The target is a GIY-YIG nuclease family protein from the bacterium Cetobacterium, and the chain shown may be only one domain of it. The family is named after a conserved sequence motif, and many of its members cut DNA. The binder is a small protein of 71 residues.

Target sequence: MRDVVELEFKGYRREMAKEKTPLDTSGVFCVYRAAYNSERNSVKLREIIYIGEGENVRDAIVNNEMLEVWKKHLKNGEELCYSYVAVEEGLRKRIEAALIYKHKPILNGNYKRDFPFETISVATKGKNALLMTTFRAETR

Starting binder sequence: GKTLFVEYLPNEIIIDMIQDREPTEEDKKEIIEFAKEEGLEAFNAGVEILEYFTERDGEEYYAHLVVRRKQ

Backbone model:
């Protein structure tokens, strides 16, 4: 029986504040479409549309080539928001793939129908809106 | 400024209030009142607090509140 990898997500960061993301090391991030209500200064998290990884998460969020693709998926009045979690280099791609495989974000191309990594069990906490709190991704 | 991120679940509401200074007792009262209003709208019912804590992430401070629909 394998150990459960625990992920404590941090965030959220609105698009206008994404450069303030403090995580500048290896990790995974989630991109949300979110609805902003200016009267209440509140943000509703609607959908995880993309999950990515980087050797520097802040850089990956701020300088991602997919930005225009993410924006195109927004509905009227929505904006992008981000969460992120530190993941060591040795697990980073496997964790990203596991999250994609189980959540199937609409804008991800890889890993939605296959998980070509060693089976892994994951638990999420913290800023984990719309993520499963526990799941297992089996090699496929 | 102050922003409230909200996740709606079938019987819970999770709120993170984010600002550039440490949350005060007044901020705690504010996020709780926000949750009560959201609960009435979403559940047509009162709410009970399941969890409250604060944390820091970089230069931002978070107040985290989880409420559950009252029986």
């Amino acid at each position: 029986m394998r150990d459960v990898v625990e992920l404590e997500f941090k965030g959220y960061r609105r698009e206008m504040a994404k450069e303030k993301t403090p995580l500048d090391t290896s990790g995974v991030f989630c991109v949300y479409r979110a609805a902003y209500n200016s009267e209440r200064n509140s943000v509703k998290l609607r959908e995880i549309i993309y999950i990515g990884e980087g050797e520097n998460v802040r850089d990956a969020i701020v300088n991602n080539e997919m930005l225009e693709v993410w924006k195109k998926h927004l509905k009227n009045g929505e904006e992008l928001c981000y969460s992120y979690v530190a993941v060591e280099e040795g697990l980073r791609k496997r964790i990203e793939a596991a999250l994609i495989y189980k959540h199937k974000p609409i804008l991800n191309g890889n890993y939605k129908r296959d998980f070509p990594f060693e089976t892994i069990s994951v638990a999420t906490k913290g800023k984990n809106a719309l993520l499963m709190t526990t799941f297992r991704a089996e090699t496929r | 400024g102050k922003t409230l991120f909200v996740e709606y679940l079938p019987n819970e509401i999770i709120i993170d209030m984010i600002q550039d200074r440490e949350p005060t007792e007044e901020d705690k009262k504010e996020i709780i009142e926000f949750a009560k209003e959201e609960g009435l709208e979403a559940f047509n019912a009162g709410v009970e607090i399941l969890e409250y804590f604060t944390e820091r992430d970089g230069e931002e401070y978070y107040a985290h509140l989880v409420v559950r629909r009252k029986q």

The site on the target combines strands, including the stretch from Asn41 to Leu45, with loops around Gly11 to Arg14 and Gly126 to Leu130. It is rich in positive charge (Lys10, Arg13, Arg14, Arg40, Lys44, Lys127), with less polar patches at Tyr12, Val43, Cys81, Ala129 and Leu130. The binder lays its first strand along the target's Asn41 to Leu45 stretch, and its helix and remaining strands reach the charged residues around it.

Every structure here, and every verdict on binding, is computed rather than measured. Each candidate is compared with the working design, the best one so far.

### Candidate 1: positions 16 and 62

The swaps are asparagine in place of Asp16 and arginine in place of Tyr62. In the binder, Asp16 forms a salt bridge with target Lys127. The Tyr62 side chain hydrogen-bonds to the backbone of target Gly11 and Tyr12 and packs against Gly11 and Lys127. Up, down or flat: how does this pair affect predicted binding?

Result: Down, by a large margin in the prediction. The working design stays as it was. Asn16 and Arg62 both still touch Lys127, but the salt bridge is gone. A likely reason is that the pair removes a negative charge and adds a positive one beside a lysine; the share of each swap is unknown.

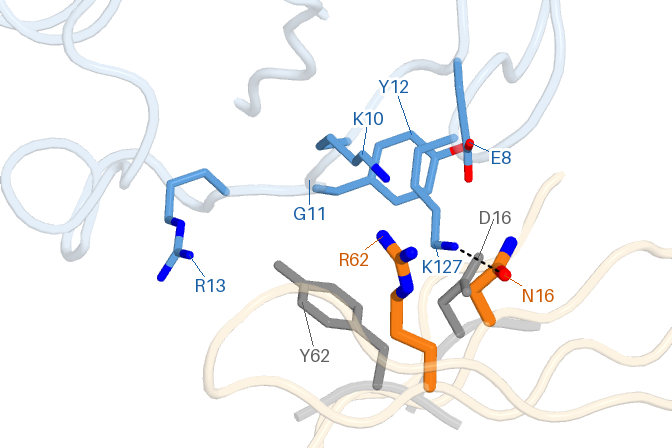
Asparagine in place of Asp16 and arginine in place of Tyr62, near target Gly11, Tyr12 and Lys127; old side chains are gray, new ones orange and target residues blue. In every panel, a dashed line is a polar contact in that particular model; the text counts only contacts that most of the models share.

### Candidate 2: positions 5 and 37

The swaps are tryptophan in place of Phe5 and leucine in place of Glu37. Phe5 packs among target Tyr12, Arg14, Val43 and Cys81, while Glu37, on the helix, forms a salt bridge with target Arg40. How does this pair alter the way the binder is predicted to recognise the target?

Result: Recognition worsens greatly in the model, and the working design is kept. Trp5 holds all of Phe5's neighbours and adds Leu45. Leu37 has no steady contact, though binder Glu41 now pairs with Arg40. These contacts do not explain so large a drop.

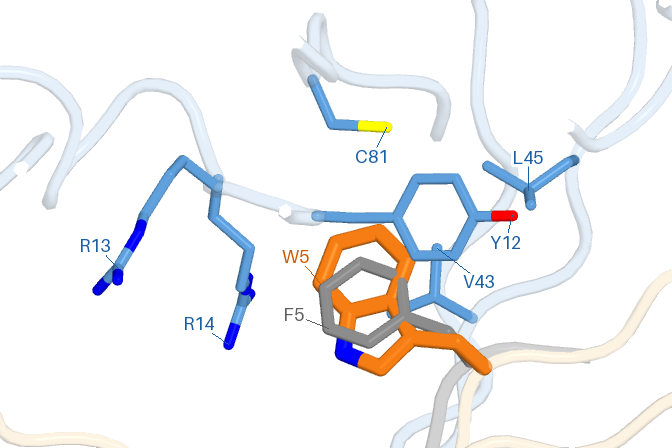
Tryptophan in place of Phe5, with target Tyr12, Arg14, Val43 and Cys81 among the residues drawn.

### Candidate 3: position 12

The single swap is isoleucine in place of Glu12, a second-strand residue with no steady contact to the target. How does it change the expected affinity?

Result: Probably lowers it, by a plain margin, so the working design is unchanged. Ile12 touches nothing on the target either, and binder Glu60 even gains a salt bridge with target Arg13. The contacts do not explain the loss.

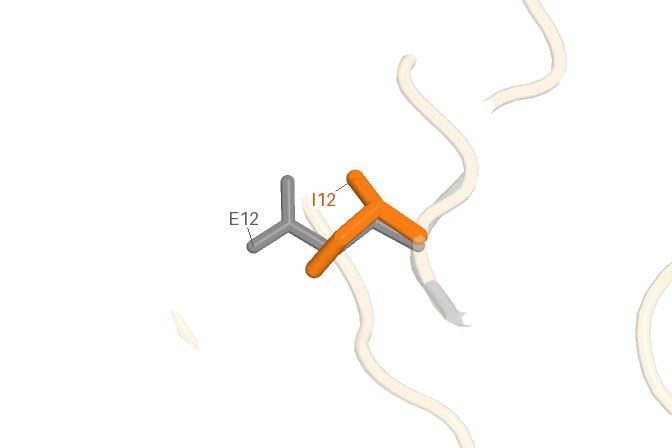
Isoleucine in place of Glu12, with no target residue close enough to be drawn.

### Candidate 4: positions 18 and 62

The swaps are asparagine in place of Ile18 and, again, arginine in place of Tyr62. Ile18 only grazes target Tyr12; Tyr62 has the Gly11, Tyr12 and Lys127 contacts described earlier. Up, down or flat: what happens to predicted binding?

Result: Flat, as computed, and the working design stays. Asn18 hydrogen-bonds to Lys127, and the Arg62 side chain bonds to the backbone of Gly126, though its charge sits near that of Lys127. Asp16 and Glu55 lose their salt bridges with Lys127. New polar contacts may roughly offset the lost ones.

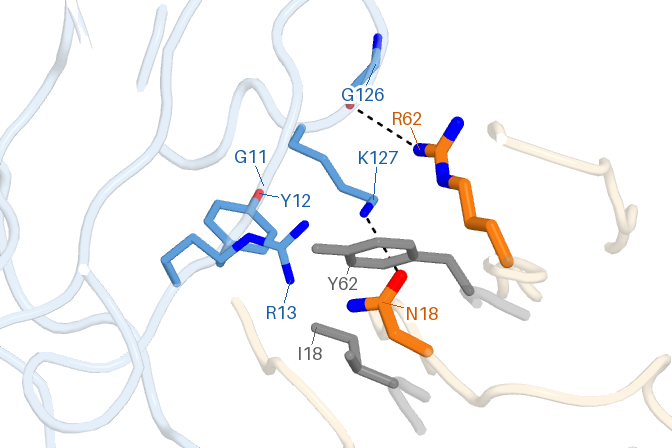
Asparagine in place of Ile18 and arginine in place of Tyr62, near target Gly11, Tyr12, Gly126 and Lys127.

### Candidate 5: positions 38 and 55

The swaps are aspartate in place of Glu38 and tyrosine in place of Glu55. Glu38 forms a salt bridge with target Arg40. Glu55 forms one with Lys127 but also lies close to target Glu8, a like charge. How is recognition of the target predicted to change?

Result: Recognition worsens plainly in the prediction, and neither swap is carried forward. Asp38 pairs with Lys44 instead, and Tyr55 hydrogen-bonds to Lys127. Nearby, Asp57, Glu60 and Tyr62 each lose some packing on the target, and this looser fit is a possible reason.

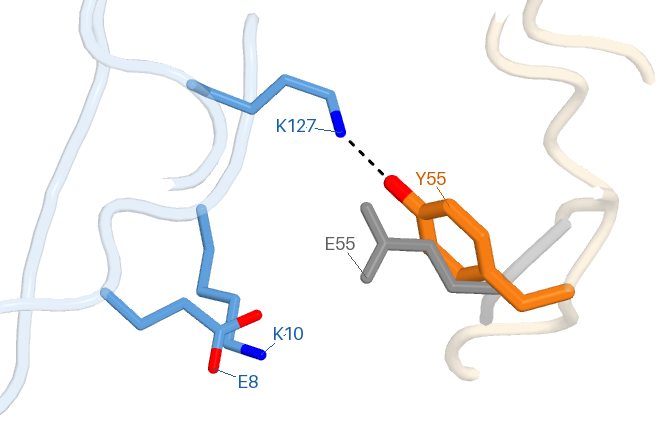
Tyrosine in place of Glu55, near target Glu8, Lys10 and Lys127.

### Candidate 6: positions 7 and 37

The swaps are aspartate in place of Glu7 and alanine in place of Glu37. Glu7 packs on target Ala129, and its side chain hydrogen-bonds to the backbone of Leu130. Glu37 has its salt bridge with Arg40. How does the pair change the expected affinity?

Result: Probably leaves it about unchanged, and the working design stays. Asp7 keeps the Ala129 contact but loses the hydrogen bond, perhaps because its side chain is shorter. Ala37 hardly reaches Arg40. Neither lost contact appears decisive in this pairing.

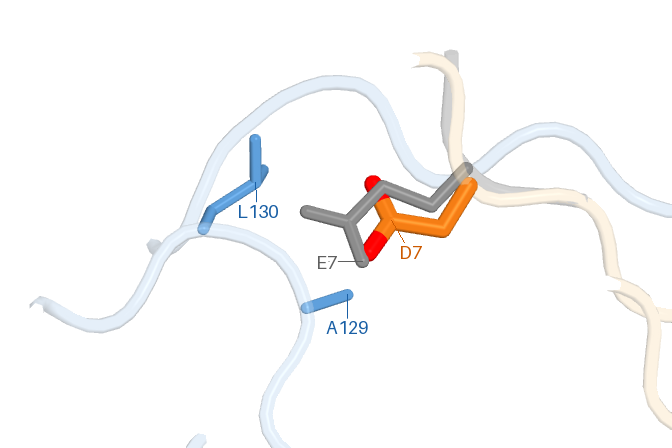
Aspartate in place of Glu7, near target Ala129 and Leu130.

### Candidate 7: positions 4 and 34

The swaps are phenylalanine in place of Leu4 and aspartate in place of Phe34. Leu4 pairs backbone to backbone with target Asn41 and Val43 and packs on Ser42. Phe34, on the helix, packs on Arg40 and Ser42. Up, down or flat for predicted binding?

Result: Down, by a plain margin in the model, so the working design is kept. Phe4 retains Leu4's contacts, but Asp34 has no steady contact. A likely contributor is that a small, charged side chain cannot replace the packing of an aromatic ring.

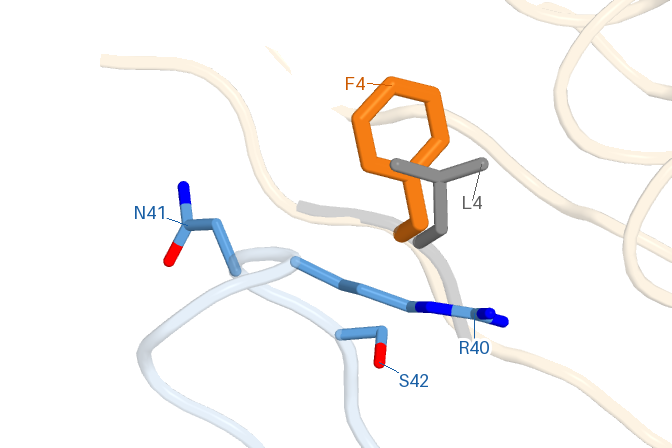
Phenylalanine in place of Leu4, near target Arg40, Asn41 and Ser42.

### Candidate 8: positions 15 and 64

The swaps are valine in place of Ile15 and lysine in place of His64. Neither old residue has a steady contact with the target. How does the pair alter predicted recognition?

Result: Recognition improves plainly, according to the prediction, and both swaps join the working design. The Lys64 side chain hydrogen-bonds to the backbone of target Gly126; Val15 still touches nothing. Elsewhere, Glu60 now holds Arg13 in a salt bridge, while Asp57 gives its own up. Lysine's longer reach may help, but the pair is not separated.

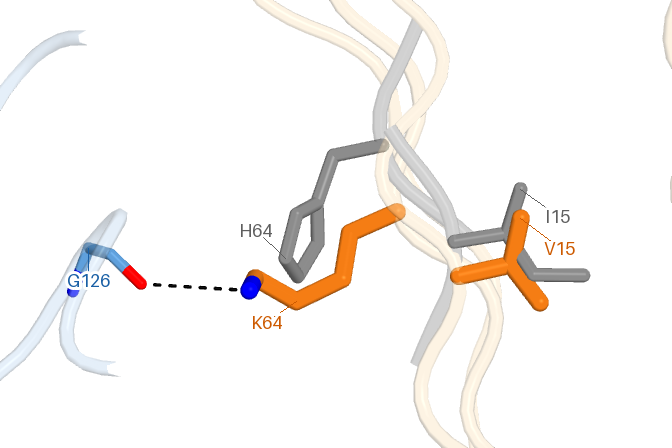
Valine in place of Ile15 and lysine in place of His64, near target Gly126.

### Candidate 9: position 7

The single swap is glutamine in place of Glu7, which packs on target Ala129 and Leu130 and whose side chain hydrogen-bonds to the backbone of Leu130. How does it change the expected affinity?

Result: Probably leaves it about unchanged, and the working design keeps Glu7. Gln7 retains the hydrogen bond and the packing on Ala129. Glutamine is similar in size and still polar, so losing the charge seems to matter little here.

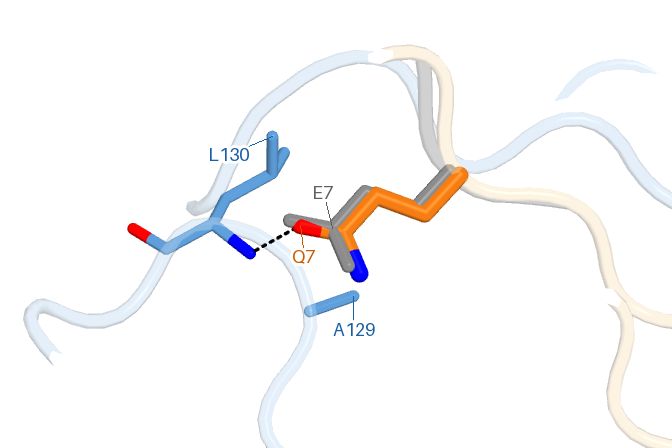
Glutamine in place of Glu7, near target Ala129 and Leu130.

### Candidate 10: position 62

The single swap is tryptophan in place of Tyr62, which in the current working design packs on target Lys127. Up, down or flat: how is binding predicted to respond?

Result: Up, by a plain margin as modelled, and Trp62 joins the working design. It packs on both Gly11 and Lys127. The larger aromatic surface probably covers more of this loop region, and as a lone swap it can take the credit.

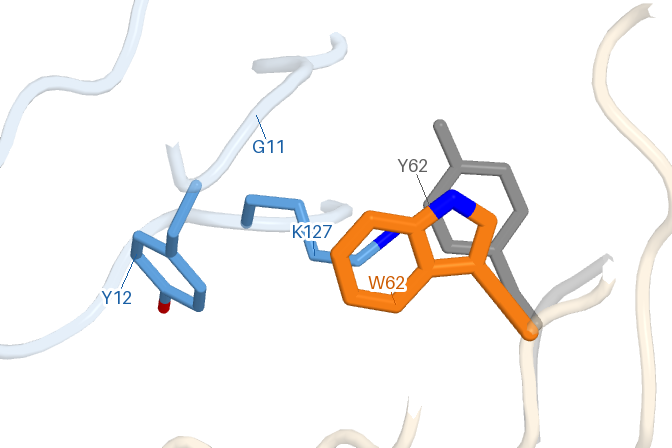
Tryptophan in place of Tyr62, near target Gly11, Tyr12 and Lys127.

### Candidate 11: positions 2 and 60

The swaps are histidine in place of Lys2 and phenylalanine in place of Glu60. Lys2 hydrogen-bonds through its backbone to target Asn41, and Glu60 forms a salt bridge with Arg13. How does the pair alter predicted recognition?

Result: Recognition worsens greatly in the computed ranking, and the working design stands. His2 keeps the backbone bond. Phe60 packs on Arg13 but, being uncharged, cannot form the salt bridge, which may account for part of the fall.

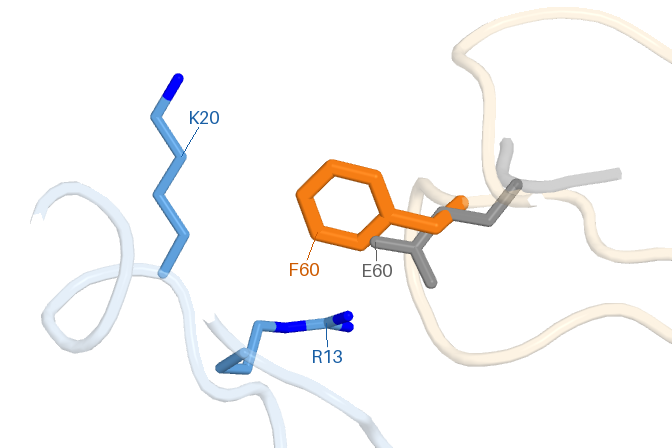
Phenylalanine in place of Glu60, near target Arg13 and Lys20.

### Candidate 12: positions 34 and 64

The swaps are methionine in place of Phe34 and aspartate in place of Lys64. Phe34 packs on target Arg40 and Ser42; the Lys64 side chain hydrogen-bonds to the backbone of Gly126. How does the pair change the expected affinity?

Result: Probably lowers it, and by a lot, so neither swap is kept. Met34 still packs on Arg40 and Ser42, and Asp64 gains a salt bridge with Lys127. Lys2 and Glu7 lose hydrogen bonds to the target, but the contacts do not clearly explain the size of the drop.

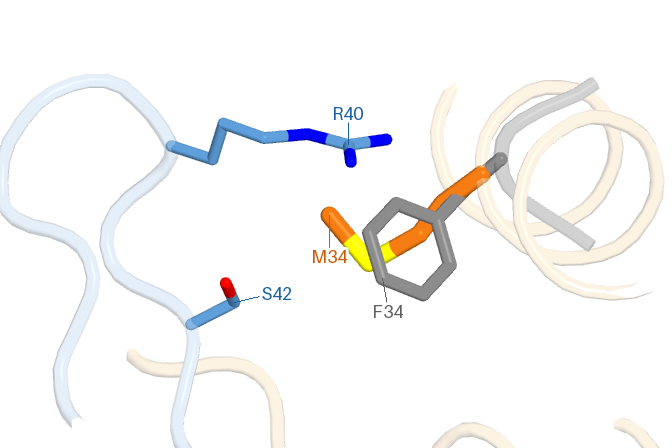
Methionine in place of Phe34, near target Arg40 and Ser42.

### Candidate 13: positions 5 and 55

The swaps are lysine in place of Phe5 and methionine in place of Glu55. Phe5 packs among target Tyr12, Arg14, Val43 and Cys81. Glu55 now forms a salt bridge with Lys10 while remaining close to Glu8. Up, down or flat for predicted binding?

Result: Down, by a large margin in the prediction, and the working design is unchanged. The model does not settle on a trustworthy placement, so no new contacts can be read. One likely problem is a charged lysine where an aromatic ring had packed, partly against Arg14.

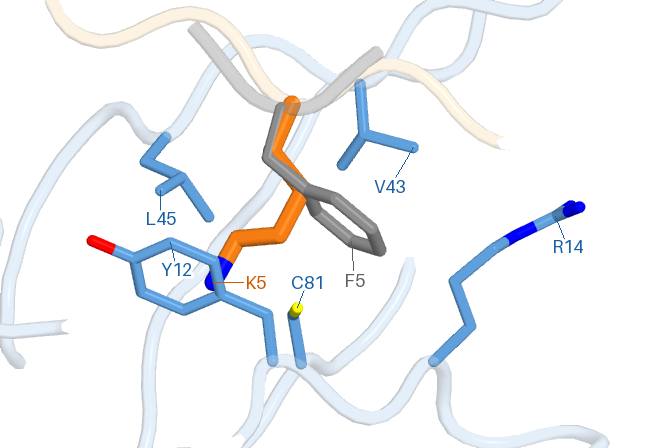
Lysine in place of Phe5, laid onto the earlier design's pose, near target Tyr12, Arg14, Val43 and Cys81.

### Candidate 14: positions 38 and 55

The swaps are lysine in place of Glu38 and arginine in place of Glu55. Glu38 now forms salt bridges with target Arg40 and Lys44; Glu55 pairs with Lys10 and sits near Glu8. How does the pair alter predicted recognition?

Result: Recognition is about unchanged in the model, and the working design stays. Lys38 sits close to the like-charged Arg40, and Arg55 has no steady contact. Relief from the Glu55 to Glu8 repulsion may offset the lost salt bridges.

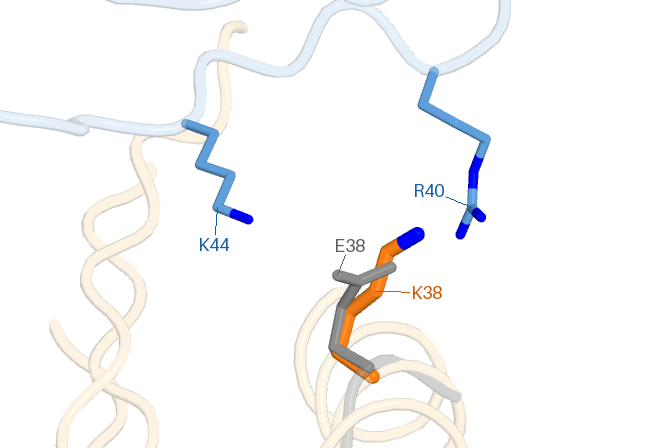
Lysine in place of Glu38, near target Arg40 and Lys44.

### Candidate 15: positions 3 and 8

The swaps are leucine in place of Thr3 and glutamine in place of Tyr8. Thr3 makes only slight contact with target Asn41 and Val43, while Tyr8 packs on Lys44. How does the pair change the expected affinity?

Result: Probably raises it, by a plain margin, and both swaps join the working design. Leu3 packs on Arg14 and Asn41, whereas Gln8 has little contact with Lys44. Leucine's larger nonpolar side chain is a plausible source of the gain, though this pair alone cannot show it.

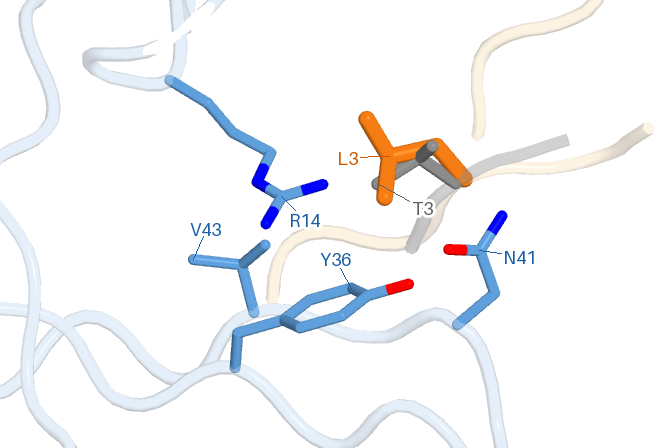
Leucine in place of Thr3, near target Arg14, Tyr36, Asn41 and Val43.

### Candidate 16: positions 37 and 64

The swaps are arginine in place of Glu37 and valine in place of Lys64. Glu37 forms a salt bridge with target Arg40, and the Lys64 side chain hydrogen-bonds to the backbone of Gly126. Up, down or flat for predicted binding?

Result: Down, by a plain margin as computed, and the working design is kept. Arg37 packs on Arg40 despite the like charge, and Val64 only skims Lys127. Repulsion at Arg40 and the lost hydrogen bond could both contribute.

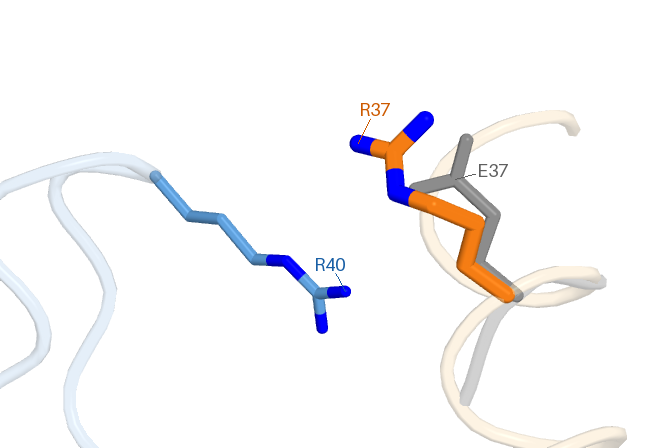
Arginine in place of Glu37, near target Arg40.

### Candidate 17: position 3

The single swap is alanine in place of Leu3, which packs on target Arg14 and Asn41. How does it alter predicted recognition?

Result: Recognition worsens plainly in the prediction, so Leu3 stays. Ala3 has only slight contact with Asn41 and none with Arg14. The smaller side chain probably gives up useful packing, and here position 3 is tested alone.

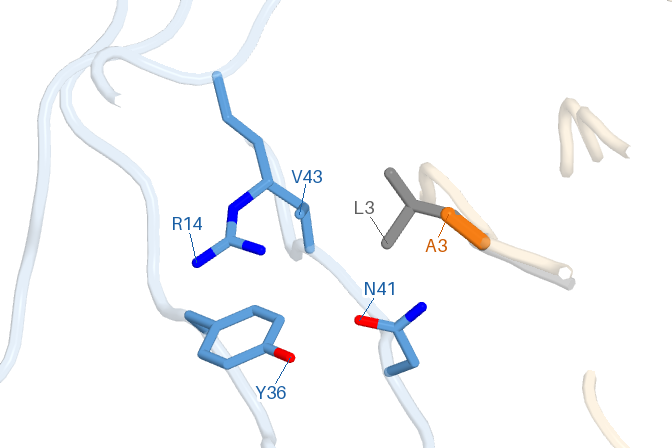
Alanine in place of Leu3, near target Arg14, Tyr36, Asn41 and Val43.

### Candidate 18: positions 16 and 60

The swaps are glutamate in place of Asp16 and aspartate in place of Glu60. Asp16 packs on target Tyr12 and Lys127; Glu60 forms a salt bridge with Arg13. How does the pair change the expected affinity?

Result: Probably lowers it, by a large margin, and the working design stands. Glu16 gains a salt bridge with Lys127 but leaves Tyr12, and Asp60 keeps the bridge to Arg13. With both charges preserved, the contacts do not explain so steep a fall.

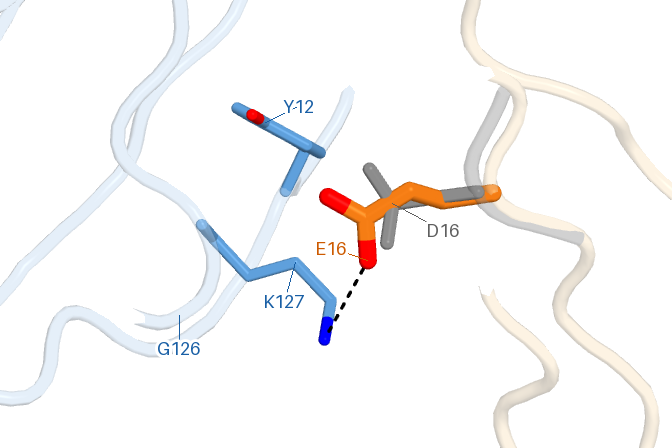
Glutamate in place of Asp16, near target Tyr12, Gly126 and Lys127.

### The final design

The best design overall is the working design as it stood after candidate 15. It carries Leu3, Gln8, Val15, Trp62 and Lys64, and is predicted to bind far better than the starting design.

Final binder sequence: GKLLFVEQLPNEIIVDMIQDREPTEEDKKEIIEFAKEEGLEAFNAGVEILEYFTERDGEEYWAKLVVRRKQ

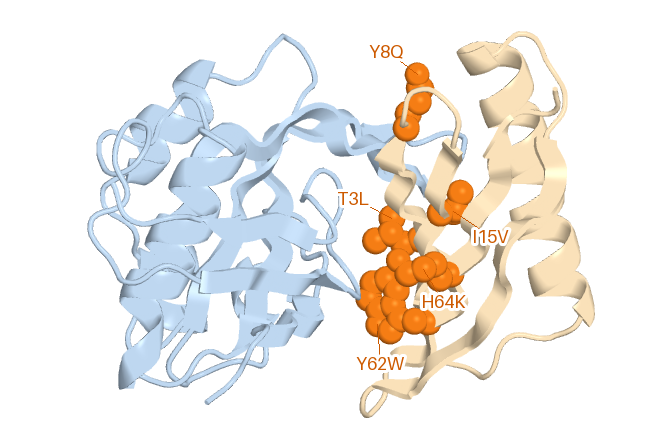
The whole final complex, with the target pale blue, the binder pale orange and the side chains that differ from the start as orange spheres.

### What this target wants from a binder

The predictions favor a first strand that pairs with the target's Asn41 to Leu45 stretch and carries nonpolar side chains. Position 3 gives the clearest lesson: leucine is favored over alanine when tested alone. At position 5, phenylalanine outlasts both tryptophan and lysine, though each was tried alongside another swap. Position 7 is more tolerant, since glutamine does about as well as glutamate.

Near Gly11 and Lys127, a broad aromatic at position 62 is favored, and tryptophan beats tyrosine on its own. Arginine there gives mixed results that depend on its partner. Lysine at position 64, reaching the backbone of Gly126, is part of one improved pair, and both pairs that remove it do worse.

Against the target's positive charges, acidic side chains are a sensible default but not a rule. Glu60 opposite Arg13 and Asp16 beside Lys127 are worth keeping, because every pair that changes them falls sharply, even when the charge is preserved. On the helix, Phe34 also looks worth keeping, while Glu37 and Glu38 can each be replaced in some pairings without a predicted loss.

What to avoid is trimming nonpolar packing at position 3 and, more tentatively, placing a charge at position 5 or 34. Residues that never touch the target deserve care too: isoleucine at position 12 is predicted to hurt for reasons the contacts do not show.